User: A phenylalanine on one of this bacterial acyl carrier protein's helices lies at the heart of the site an antibody Fv is modelled against.

Target: MLRRFFKRSKTANDKTTSSGTRDASEIQSWILINIGKELGVPGESLDPTDSFTSYGLDSIAGFTLTLDLAEWLDRELPASLFWEYPTVAELAQHLAKEG

Starting Fv: VH: QVQLVQSGAEVKKPGASVKLSCKASGYTFDNDLANWVRQAPGQGLEWIGRILPGLGATSYAQKFQGRATLTADESTSTAYMELSSLRSEDTAVYFCARAVFKYFQERFEYWGQGTLVTVSS VL: DIQMTQSPSSLSASVGDRVTITCRASQSIGSALNWYQQKPGKAPKLLIYAASNLQSGVPSRFSGSGSGTDFTLTISSLQPEDFATYYCQQFAYVRLTFGQGTKVEIK

Modelled complex:
Amino acid sequence: MLRRFFKRSKTANDKTTSSGTRDASEIQSWILINIGKELGVPGESLDPTDSFTSYGLDSIAGFTLTLDLAEWLDRELPASLFWEYPTVAELAQHLAKEG
Amino acid sequence: QVQLVQSGAEVKKPGASVKLSCKASGYTFDNDLANWVRQAPGQGLEWIGRILPGLGATSYAQKFQGRATLTADESTSTAYMELSSLRSEDTAVYFCARAVFKYFQERFEYWGQGTLVTVSS
Amino acid sequence: DIQMTQSPSSLSASVGDRVTITCRASQSIGSALNWYQQKPGKAPKLLIYAASNLQSGVPSRFSGSGSGTDFTLTISSLQPEDFATYYCQQFAYVRLTFGQGTKVEIK
């Protein structure tokens, strides 16, 4: 399997009615956990309204997260996604609307 | 100066797997990307997937999801592509292409010589 | 996946002709398009990146234009070494795609 840092999302409480459908809260949690792995901090310590650059996330790390996010969601995503939606909250809301 | 040298031609039976290699020399880039592109006889270019060798992240064209596996060995500057459950339609020249990642631009500046894989039915 | 459609599929031209090749994306890709040249038995060669930027070492007779869904590669005065197949490739999305190619042949 090619998901080096991705672990199964904790969605046990989520009453998802169809496979592949994610709400903004689930997407936000996934993104924060994976940014936390990249930065070496717990995802819950990150403010989802801060910009990705304020965390110190560089463009290659953002691209890597975009690749993993596209695989997790099984979706075609823009390569520059983390530049277009520069906070976790904005990105998660965008992805949930398009899902 | 920069060279991408690919492994030699392969002849396979349907249902088999093949693993190709692509070694880079004269090239040391931060944020390297390795891509695989194939071309069947008389046909156009088809993107298979990419790997970021230092980070291990991968992406695949939808057609190859589940059949192609990209790996890399950063210590030898070598990228690998394995394709399983081969069919005659997989007969093609397989190219590796490498680029430096810059601001979400992905352009293939360096190409290997290509490896012919023949799958006889 | 984003589909890239090139036109024409082939063309015949003489040395000195102005040649125009188009590429259309199935949805907007901004300026995220590259052009490649390929000669028989050879790997592709990058000509133009990000719609309009000339790659180092590529002759200035090559130019690219367009944004959104419609893109053009122009060769202002065709030379003998320009007889080849040309491909566009988008990089706006994680999954990369190529056009089907345009073969430029000697008339």
């Amino acid at each position: 399997m090619l998901r080096r840092f991705f672990k199964r999302s904790k969605t046990a409480n989520d009453k998802t009615t169809s496979s592949g459908t994610r709400d903004a809260s689930e997407i936000q949690s996934w993104i924060l956990i994976n940014i936390g792995k990249e930065l070496g901090v717990p995802g819950e310590s990150l403010d989802p309204t801060d910009s990705f650059t304020s965390y110190g996330l560089d463009s290659i790390a953002g691209f890597t997260l975009t690749l993993d996010l596209a695989e997790w969601l099984d979706r075609e995503l823009p390569a520059s996604l983390f530049w277009e939606y520069p906070t976790v909250a904005e990105l998660a809301q965008h992805l949930a609307k398009e899902g | 100066q920069v060279q991408l040298v690919q492994s030699g031609a392969e002849v396979k039976k349907p249902g088999a797997s093949v693993k190709l290699s692509c070694k880079a020399s004269g090239y040391t880039f931060d944020n390297d990307l390795a891509n695989w592109v194939r071309q069947a006889p008389g046909q156009g270019l088809e993107w298979i997937g990419r790997i970021l060798p230092g980070l291990g992240a991968t992406s695949y064209a939808q057609k190859f999801q589940g059949r192609a596996t990209l790996t890399a060995d950063e210590s030898t500057s070598t990228a690998y592509m394995e394709l399983s459950s081969l069919r005659s339609e997989d007969t093609a020249v397989y190219f590796c292409a490498r680029a430096v990642f810059k601001y979400f631009q992905e352009r293939f500046e360096y190409w290997g010589q290509g490896t012919l894989v023949t799958v006889s039915s | 996946d984003i589909q890239m459609t090139q036109s024409p599929s082939s063309l015949s031209a003489s040395v000195g002709d102005r040649v125009t090749i188009t590429c259309r994306a199935s949805q907007s890709i901004g300026s995220a398009l590259n052009w490649y040249q390929q000669k028989p038995g050879k790997a592709p060669k990058l000509l133009i990146y990000a719609a309009s930027n000339l790659q180092s070492g590529v002759p200035s007779r090559f130019s690219g234009s367009g944004s959104g869904t419609d893109f053009t590669l122009t060769i202002s005065s065709l030379q003998p070494e320009d007889f080849a197949t040309y491909y566009c490739q988008q990089f706006a999305y994680v999954r990369l795609t190529f056009g089907q190619g345009t073969k430029v042949e000697i008339k």

How should I read the trials?

Model: Every structure and outcome here is computed, with no experiment behind it. H: and L: mark the antibody's heavy and light chains, numbered sequentially, while unprefixed residues are the target's, like that phenylalanine, F63. Each trial is compared with the parent sequence, the best design so far.

User: What does H:L33->F + L:Y93->L do? H:L33 touches F63, and L:Y93 lies along the loop residues E76, L77 and P78.

Model: Computed binding goes down sharply, and no reliable pose emerges. Crowding near F63 or losing the tyrosine ring could be responsible, but the pair cannot separate them.

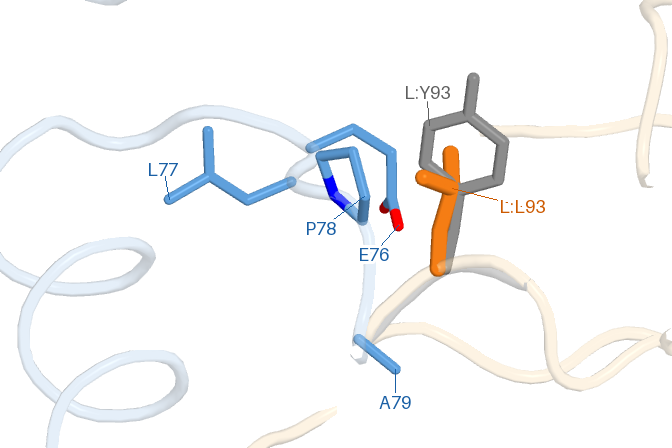
L:Y93->L overlaid on the parent pose by E76 to A79, with old side chains gray, new ones orange and target residues blue. The close-ups each come from a single predicted structure, whose polar contacts are dashed; the text counts only contacts that most of the models share.

User: Try H:A57->H + H:F101->K. The alanine grazes T64, L67 and D68, and the phenylalanine rests against S59, I60 and F63.

Model: Predicted affinity decreases greatly, leaving the pose uncertain. A charged lysine probably suits the nonpolar I60 and F63 poorly, though the bulkier histidine may contribute.

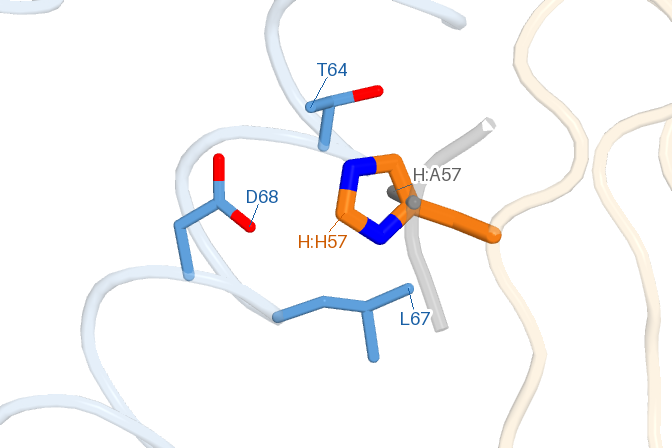
H:A57->H beside T64, L67 and D68.

User: H:N31 contacts I60. What about H:N31->L + L:Y93->F, which also removes the hydroxyl by the E76 loop?

Model: Computed binding goes far down, with no dependable placement. The ring survives, so either the hydroxyl matters or leucine fits badly beside I60.

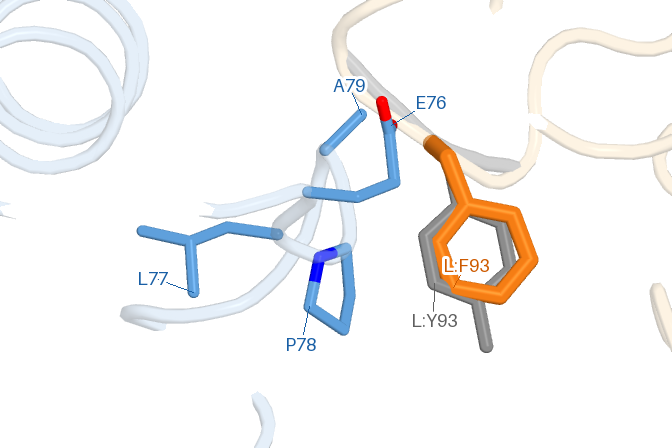
L:Y93->F overlaid on the parent pose near E76 to A79.

User: And H:L33->I alone, next to F63?

Model: Predicted affinity increases, and this becomes the parent sequence. Isoleucine touches F63 just as leucine does, so the contacts don't explain the gain; its branching may fit the space better.

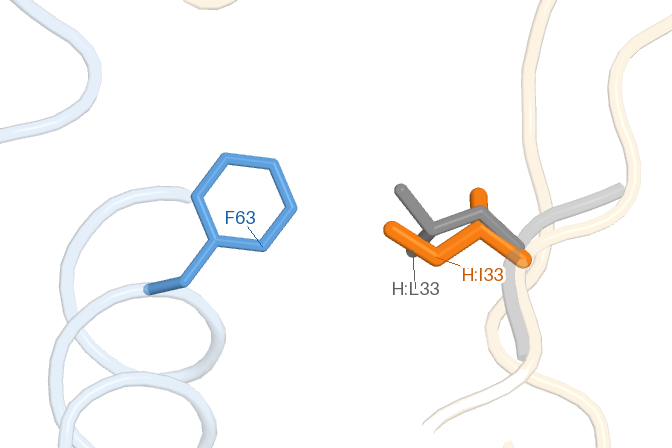
H:L33->I beside F63.

User: How does H:N31->V + H:F101->I fare? Both old residues touch I60, and H:F101 also reaches S59 and F63.

Model: Computed binding goes down. H:V31 still meets I60, but H:I101 retains only F63, and H:L52 loses I60 too. Isoleucine seems too small to span the patch the ring covers.

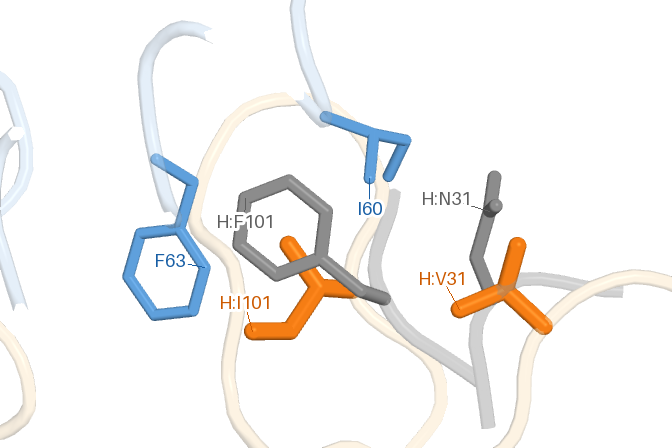
H:F101->I + H:N31->V near I60 and F63, with the parent overlaid on the new pose.

User: What if L:Y93->K puts a positive charge where the tyrosine meets E76, L77 and P78?

Model: The result is a large decrease in predicted affinity, without a trustworthy pose. This single change implicates L:Y93 directly. A nearby glutamate apparently cannot compensate for losing a flat ring against proline and backbone.

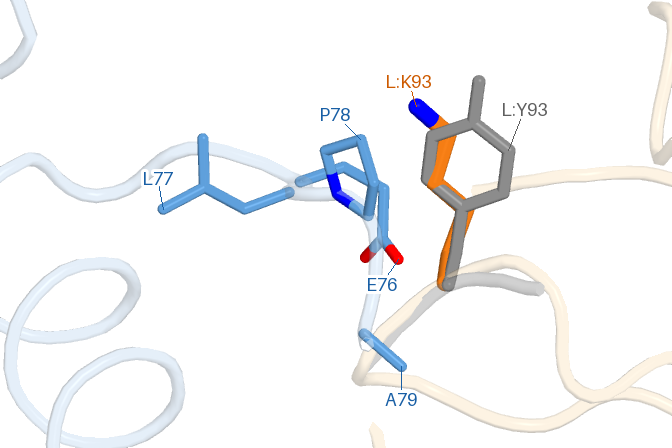
L:Y93->K overlaid on the parent pose by E76 to A79.

User: Consider H:N31->M + H:F101->I, again changing the contacts with I60 and, for H:F101, S59 and F63.

Model: Down goes computed binding. The pose shifts, bringing H:R50 against L67 and L:V94 against L77, while H:M31 keeps I60. Once more H:I101 holds only F63 and H:L52 loses I60, which points toward the shared isoleucine without isolating it.

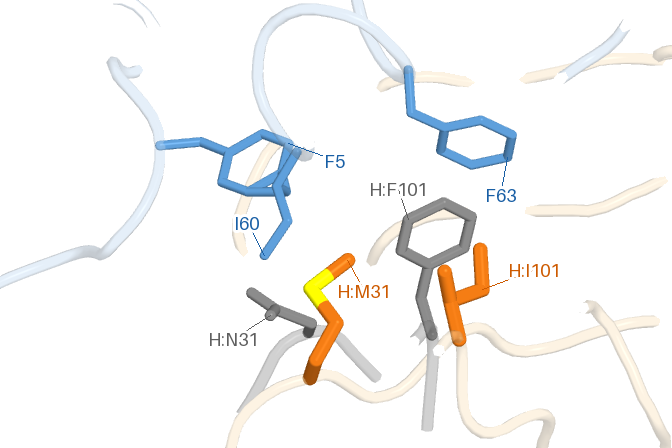
H:F101->I + H:N31->M near F5, I60 and F63, with the parent overlaid on the new pose.

User: H:L52 sits against I60 and F63. What happens with H:L52->Q?

Model: Predicted affinity decreases steeply, and the Fv has no convincing placement. Burying a polar amide against two hydrophobic side chains probably costs it hydrogen bonds to water with nothing in return.

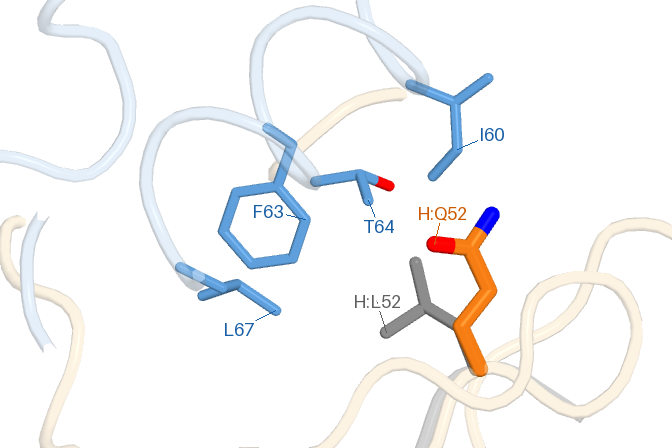
H:L52->Q overlaid on the parent pose by I60, F63, T64 and L67.

User: And L:R95->S? The arginine leans on E76 and shares a backbone hydrogen bond with it.

Model: Computed binding goes down a long way, and the pose becomes unreliable. Serine may be too short to cover E76; whether the lost charge matters is unclear from this trial.

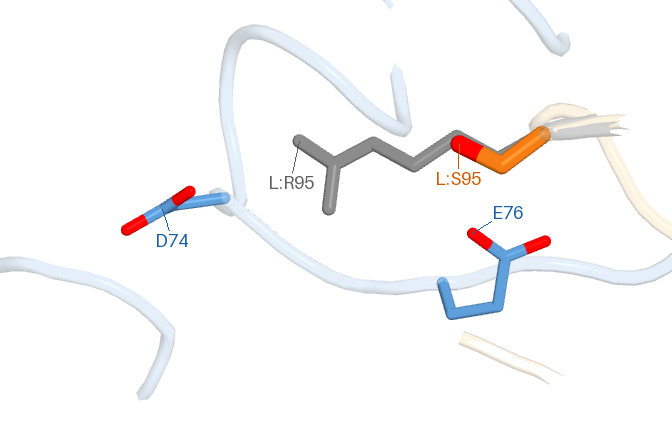
L:R95->S overlaid on the parent pose near D74 and E76.

User: H:E106 only brushes F63. Does H:E106->D register?

Model: Predicted affinity decreases. Aspartate makes no lasting target contact, but so faint a loss explains little. The longer glutamate might help support its own CDR-H3 loop.

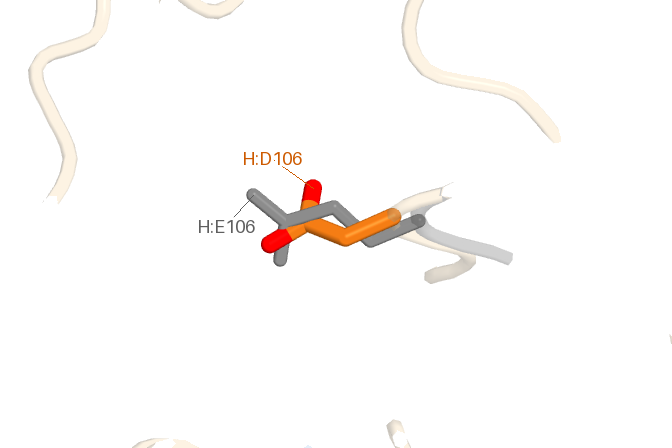
H:E106->D, with no target residue close enough to draw.

User: Take H:L55->I + L:Y93->N. The leucine skims I60 and T64, while the tyrosine lines E76 to P78.

Model: Computed binding goes down heavily, with no credible pose. Losing the tyrosine is the likelier cause, given the lysine result, although H:L55->I is untested alone.

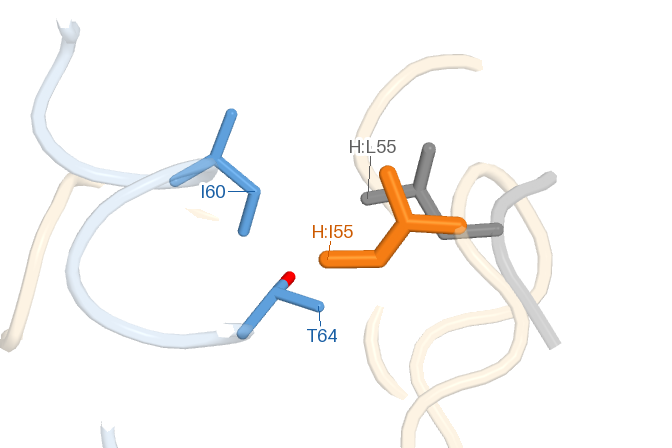
H:L55->I overlaid on the parent pose beside I60 and T64.

User: What about H:F104->Y + L:I29->V? In the parent sequence H:F104 touches S59, S80 and W83, and L:I29 has no stable target contact.

Model: Computed binding goes up, and both changes carry forward. H:Y104 keeps those neighbors and adds F63 and A79, while L:V29 stays off the target. Tyrosine plausibly suits this mix of aromatic rings and serines, though an indirect contribution from valine remains possible.

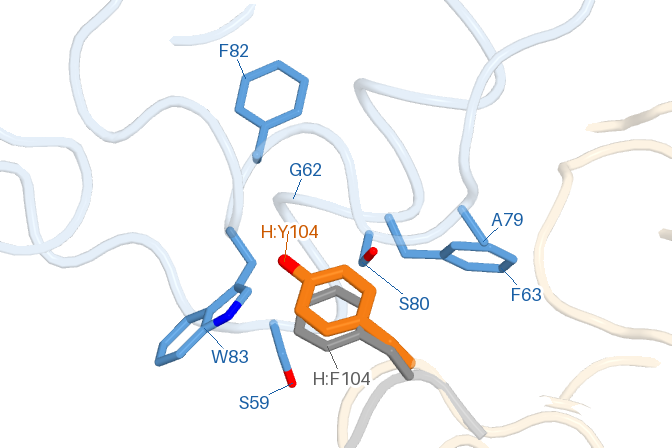
H:F104->Y among S59, F63, A79, S80 and W83.

User: How about L:A92->Y + L:R95->Y? The alanine's backbone hydrogen-bonds to that of A79, and the arginine holds E76 through packing and a backbone hydrogen bond.

Model: Predicted affinity increases, so both join the parent sequence. L:Y92 preserves the backbone bond, rests on P78 and hydrogen-bonds to E84. L:Y95 covers A70 and E76, without the arginine's hydrogen bond. Elsewhere H:A57 gains T64, and L:V94 gains A79 but loses its hydrogen bond to E76.

Broader coverage probably outweighs the lost bonds, though neither tyrosine can take sole credit. Bulk at L:95 appears to matter more than positive charge.

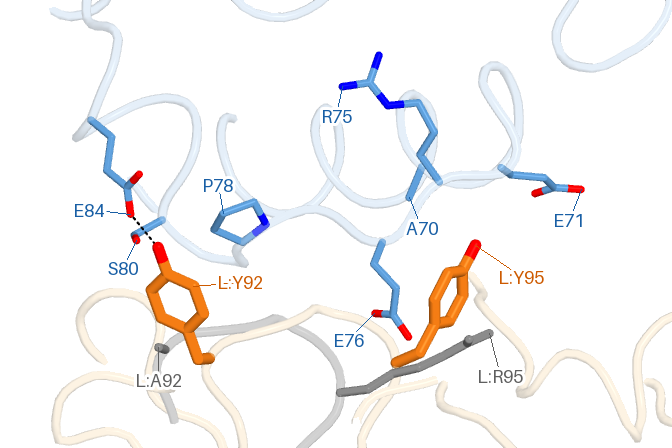
L:A92->Y + L:R95->Y near A70, E76, P78 and E84.

User: What does H:Y104->L + L:Y93->L give? H:Y104 spans S59, F63, A79, S80 and W83, and L:Y93 follows E76 to P78.

Model: A large decrease in predicted affinity. H:L104 keeps only S80 and W83, whereas L:L93 retains the tyrosine's neighbors. H:I33 regains a lapsed contact with F63 and L:D1 forms a backbone hydrogen bond with E76, but H:A57 loses T64, L:Y92 its E84 bond, and L:Y95 its A70 contact. Thinner packing around H:104 may unsettle the interface, though both changes could contribute.

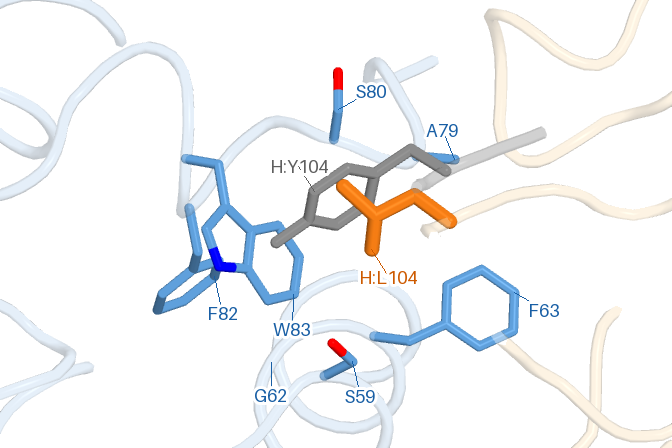
H:Y104->L among S59, F63, A79, S80 and W83.

User: And H:Y104->V alone, in that same pocket between S59 and W83?

Model: Computed binding goes down markedly. Valine reaches only F63 and W83, while H:A57 loses T64 and L:V94 loses A79. This isolates the position and suggests that it takes a large ring to bridge the pocket.

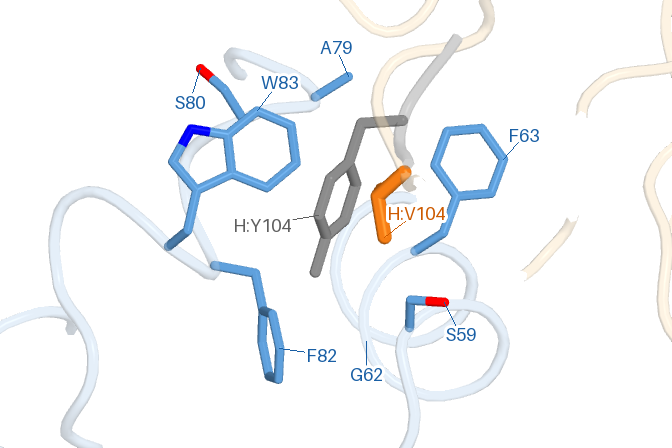
H:Y104->V with S59, F63, A79, S80 and W83.

User: Try H:N31->I + L:Y92->V. The asparagine touches I60; the tyrosine meets P78 and hydrogen-bonds to E84 and the A79 backbone.

Model: Predicted affinity decreases drastically, and no pose is dependable. Valine cannot make the E84 bond, yet the original alanine manages without it. Branching near the paired backbones, or the heavy-chain change, may therefore be involved.

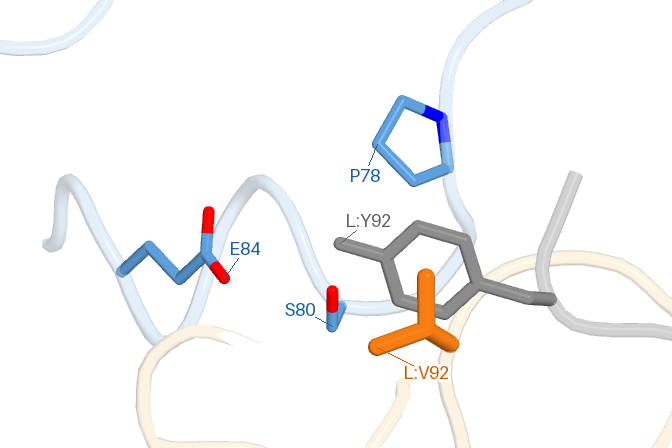
L:Y92->V near P78, S80 and E84.

User: What of L:Y93->Q + L:V94->A? Beside the tyrosine on E76 to P78, the valine touches L67 and A79 and pairs its backbone with L77.

Model: Computed binding goes down severely, leaving the placement in doubt. Alanine could still form the backbone bond, so the likelier losses are the ring and the valine's nonpolar bulk, in unknown proportion.

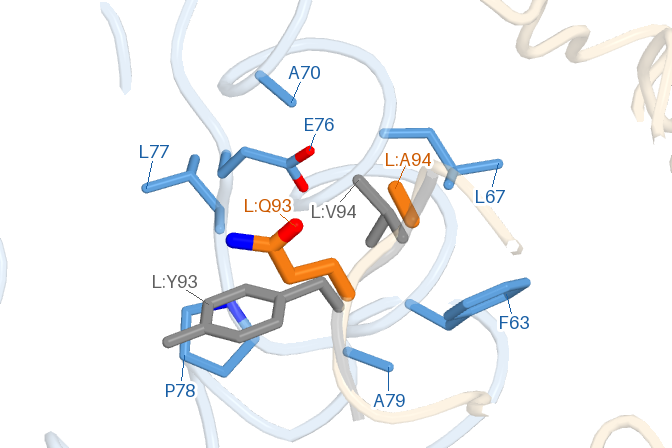
L:Y93->Q + L:V94->A overlaid on the parent pose by L67 and E76 to A79.

User: Which design comes out best overall?

Model: The one carrying H:L33->I + H:F104->Y + L:I29->V + L:A92->Y + L:R95->Y. Its predicted affinity is far above the start's, and its interface is modelled with confidence.

Final Fv: VH: QVQLVQSGAEVKKPGASVKLSCKASGYTFDNDIANWVRQAPGQGLEWIGRILPGLGATSYAQKFQGRATLTADESTSTAYMELSSLRSEDTAVYFCARAVFKYYQERFEYWGQGTLVTVSS VL: DIQMTQSPSSLSASVGDRVTITCRASQSVGSALNWYQQKPGKAPKLLIYAASNLQSGVPSRFSGSGSGTDFTLTISSLQPEDFATYYCQQFYYVYLTFGQGTKVEIK

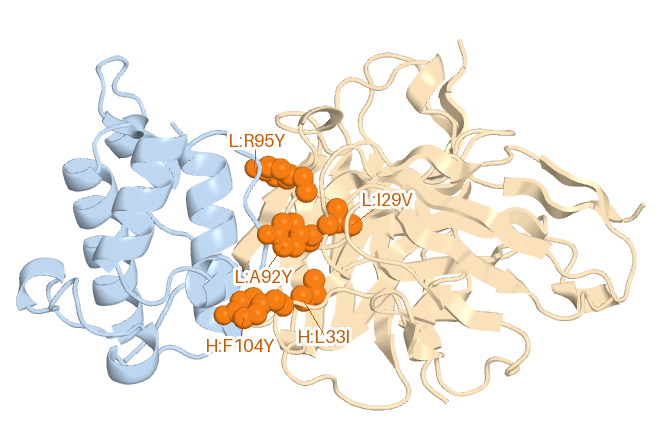
The whole final complex, with the target pale blue, the binder pale orange and changed side chains as orange spheres.

User: So what does this target want from a binder?

Model: The predictions favor hydrophobic cover over I60 and F63, from leucine at H:52 and a phenylalanine ring at H:101, with isoleucine nearby at H:33. H:104 needs a large aromatic, apparently best tyrosine, reaching from F63 to W83.

Along E76 to A79, they favor CDR-L3 backbone hydrogen bonds from L:92 and L:94, with tyrosines at L:92, L:93 and L:95 and valine at L:94 facing L67. Every variant replacing L:Y93 fares far worse, though only lysine is tried alone.

Avoid polar or charged side chains against I60 and F63, aliphatic substitutes for the CDR-H3 rings, a tiny residue at L:95, and shortening H:E106. Hydrophobic replacements of H:N31 appear only in pairs that lower computed binding, so the predictions give no reason to abandon asparagine there.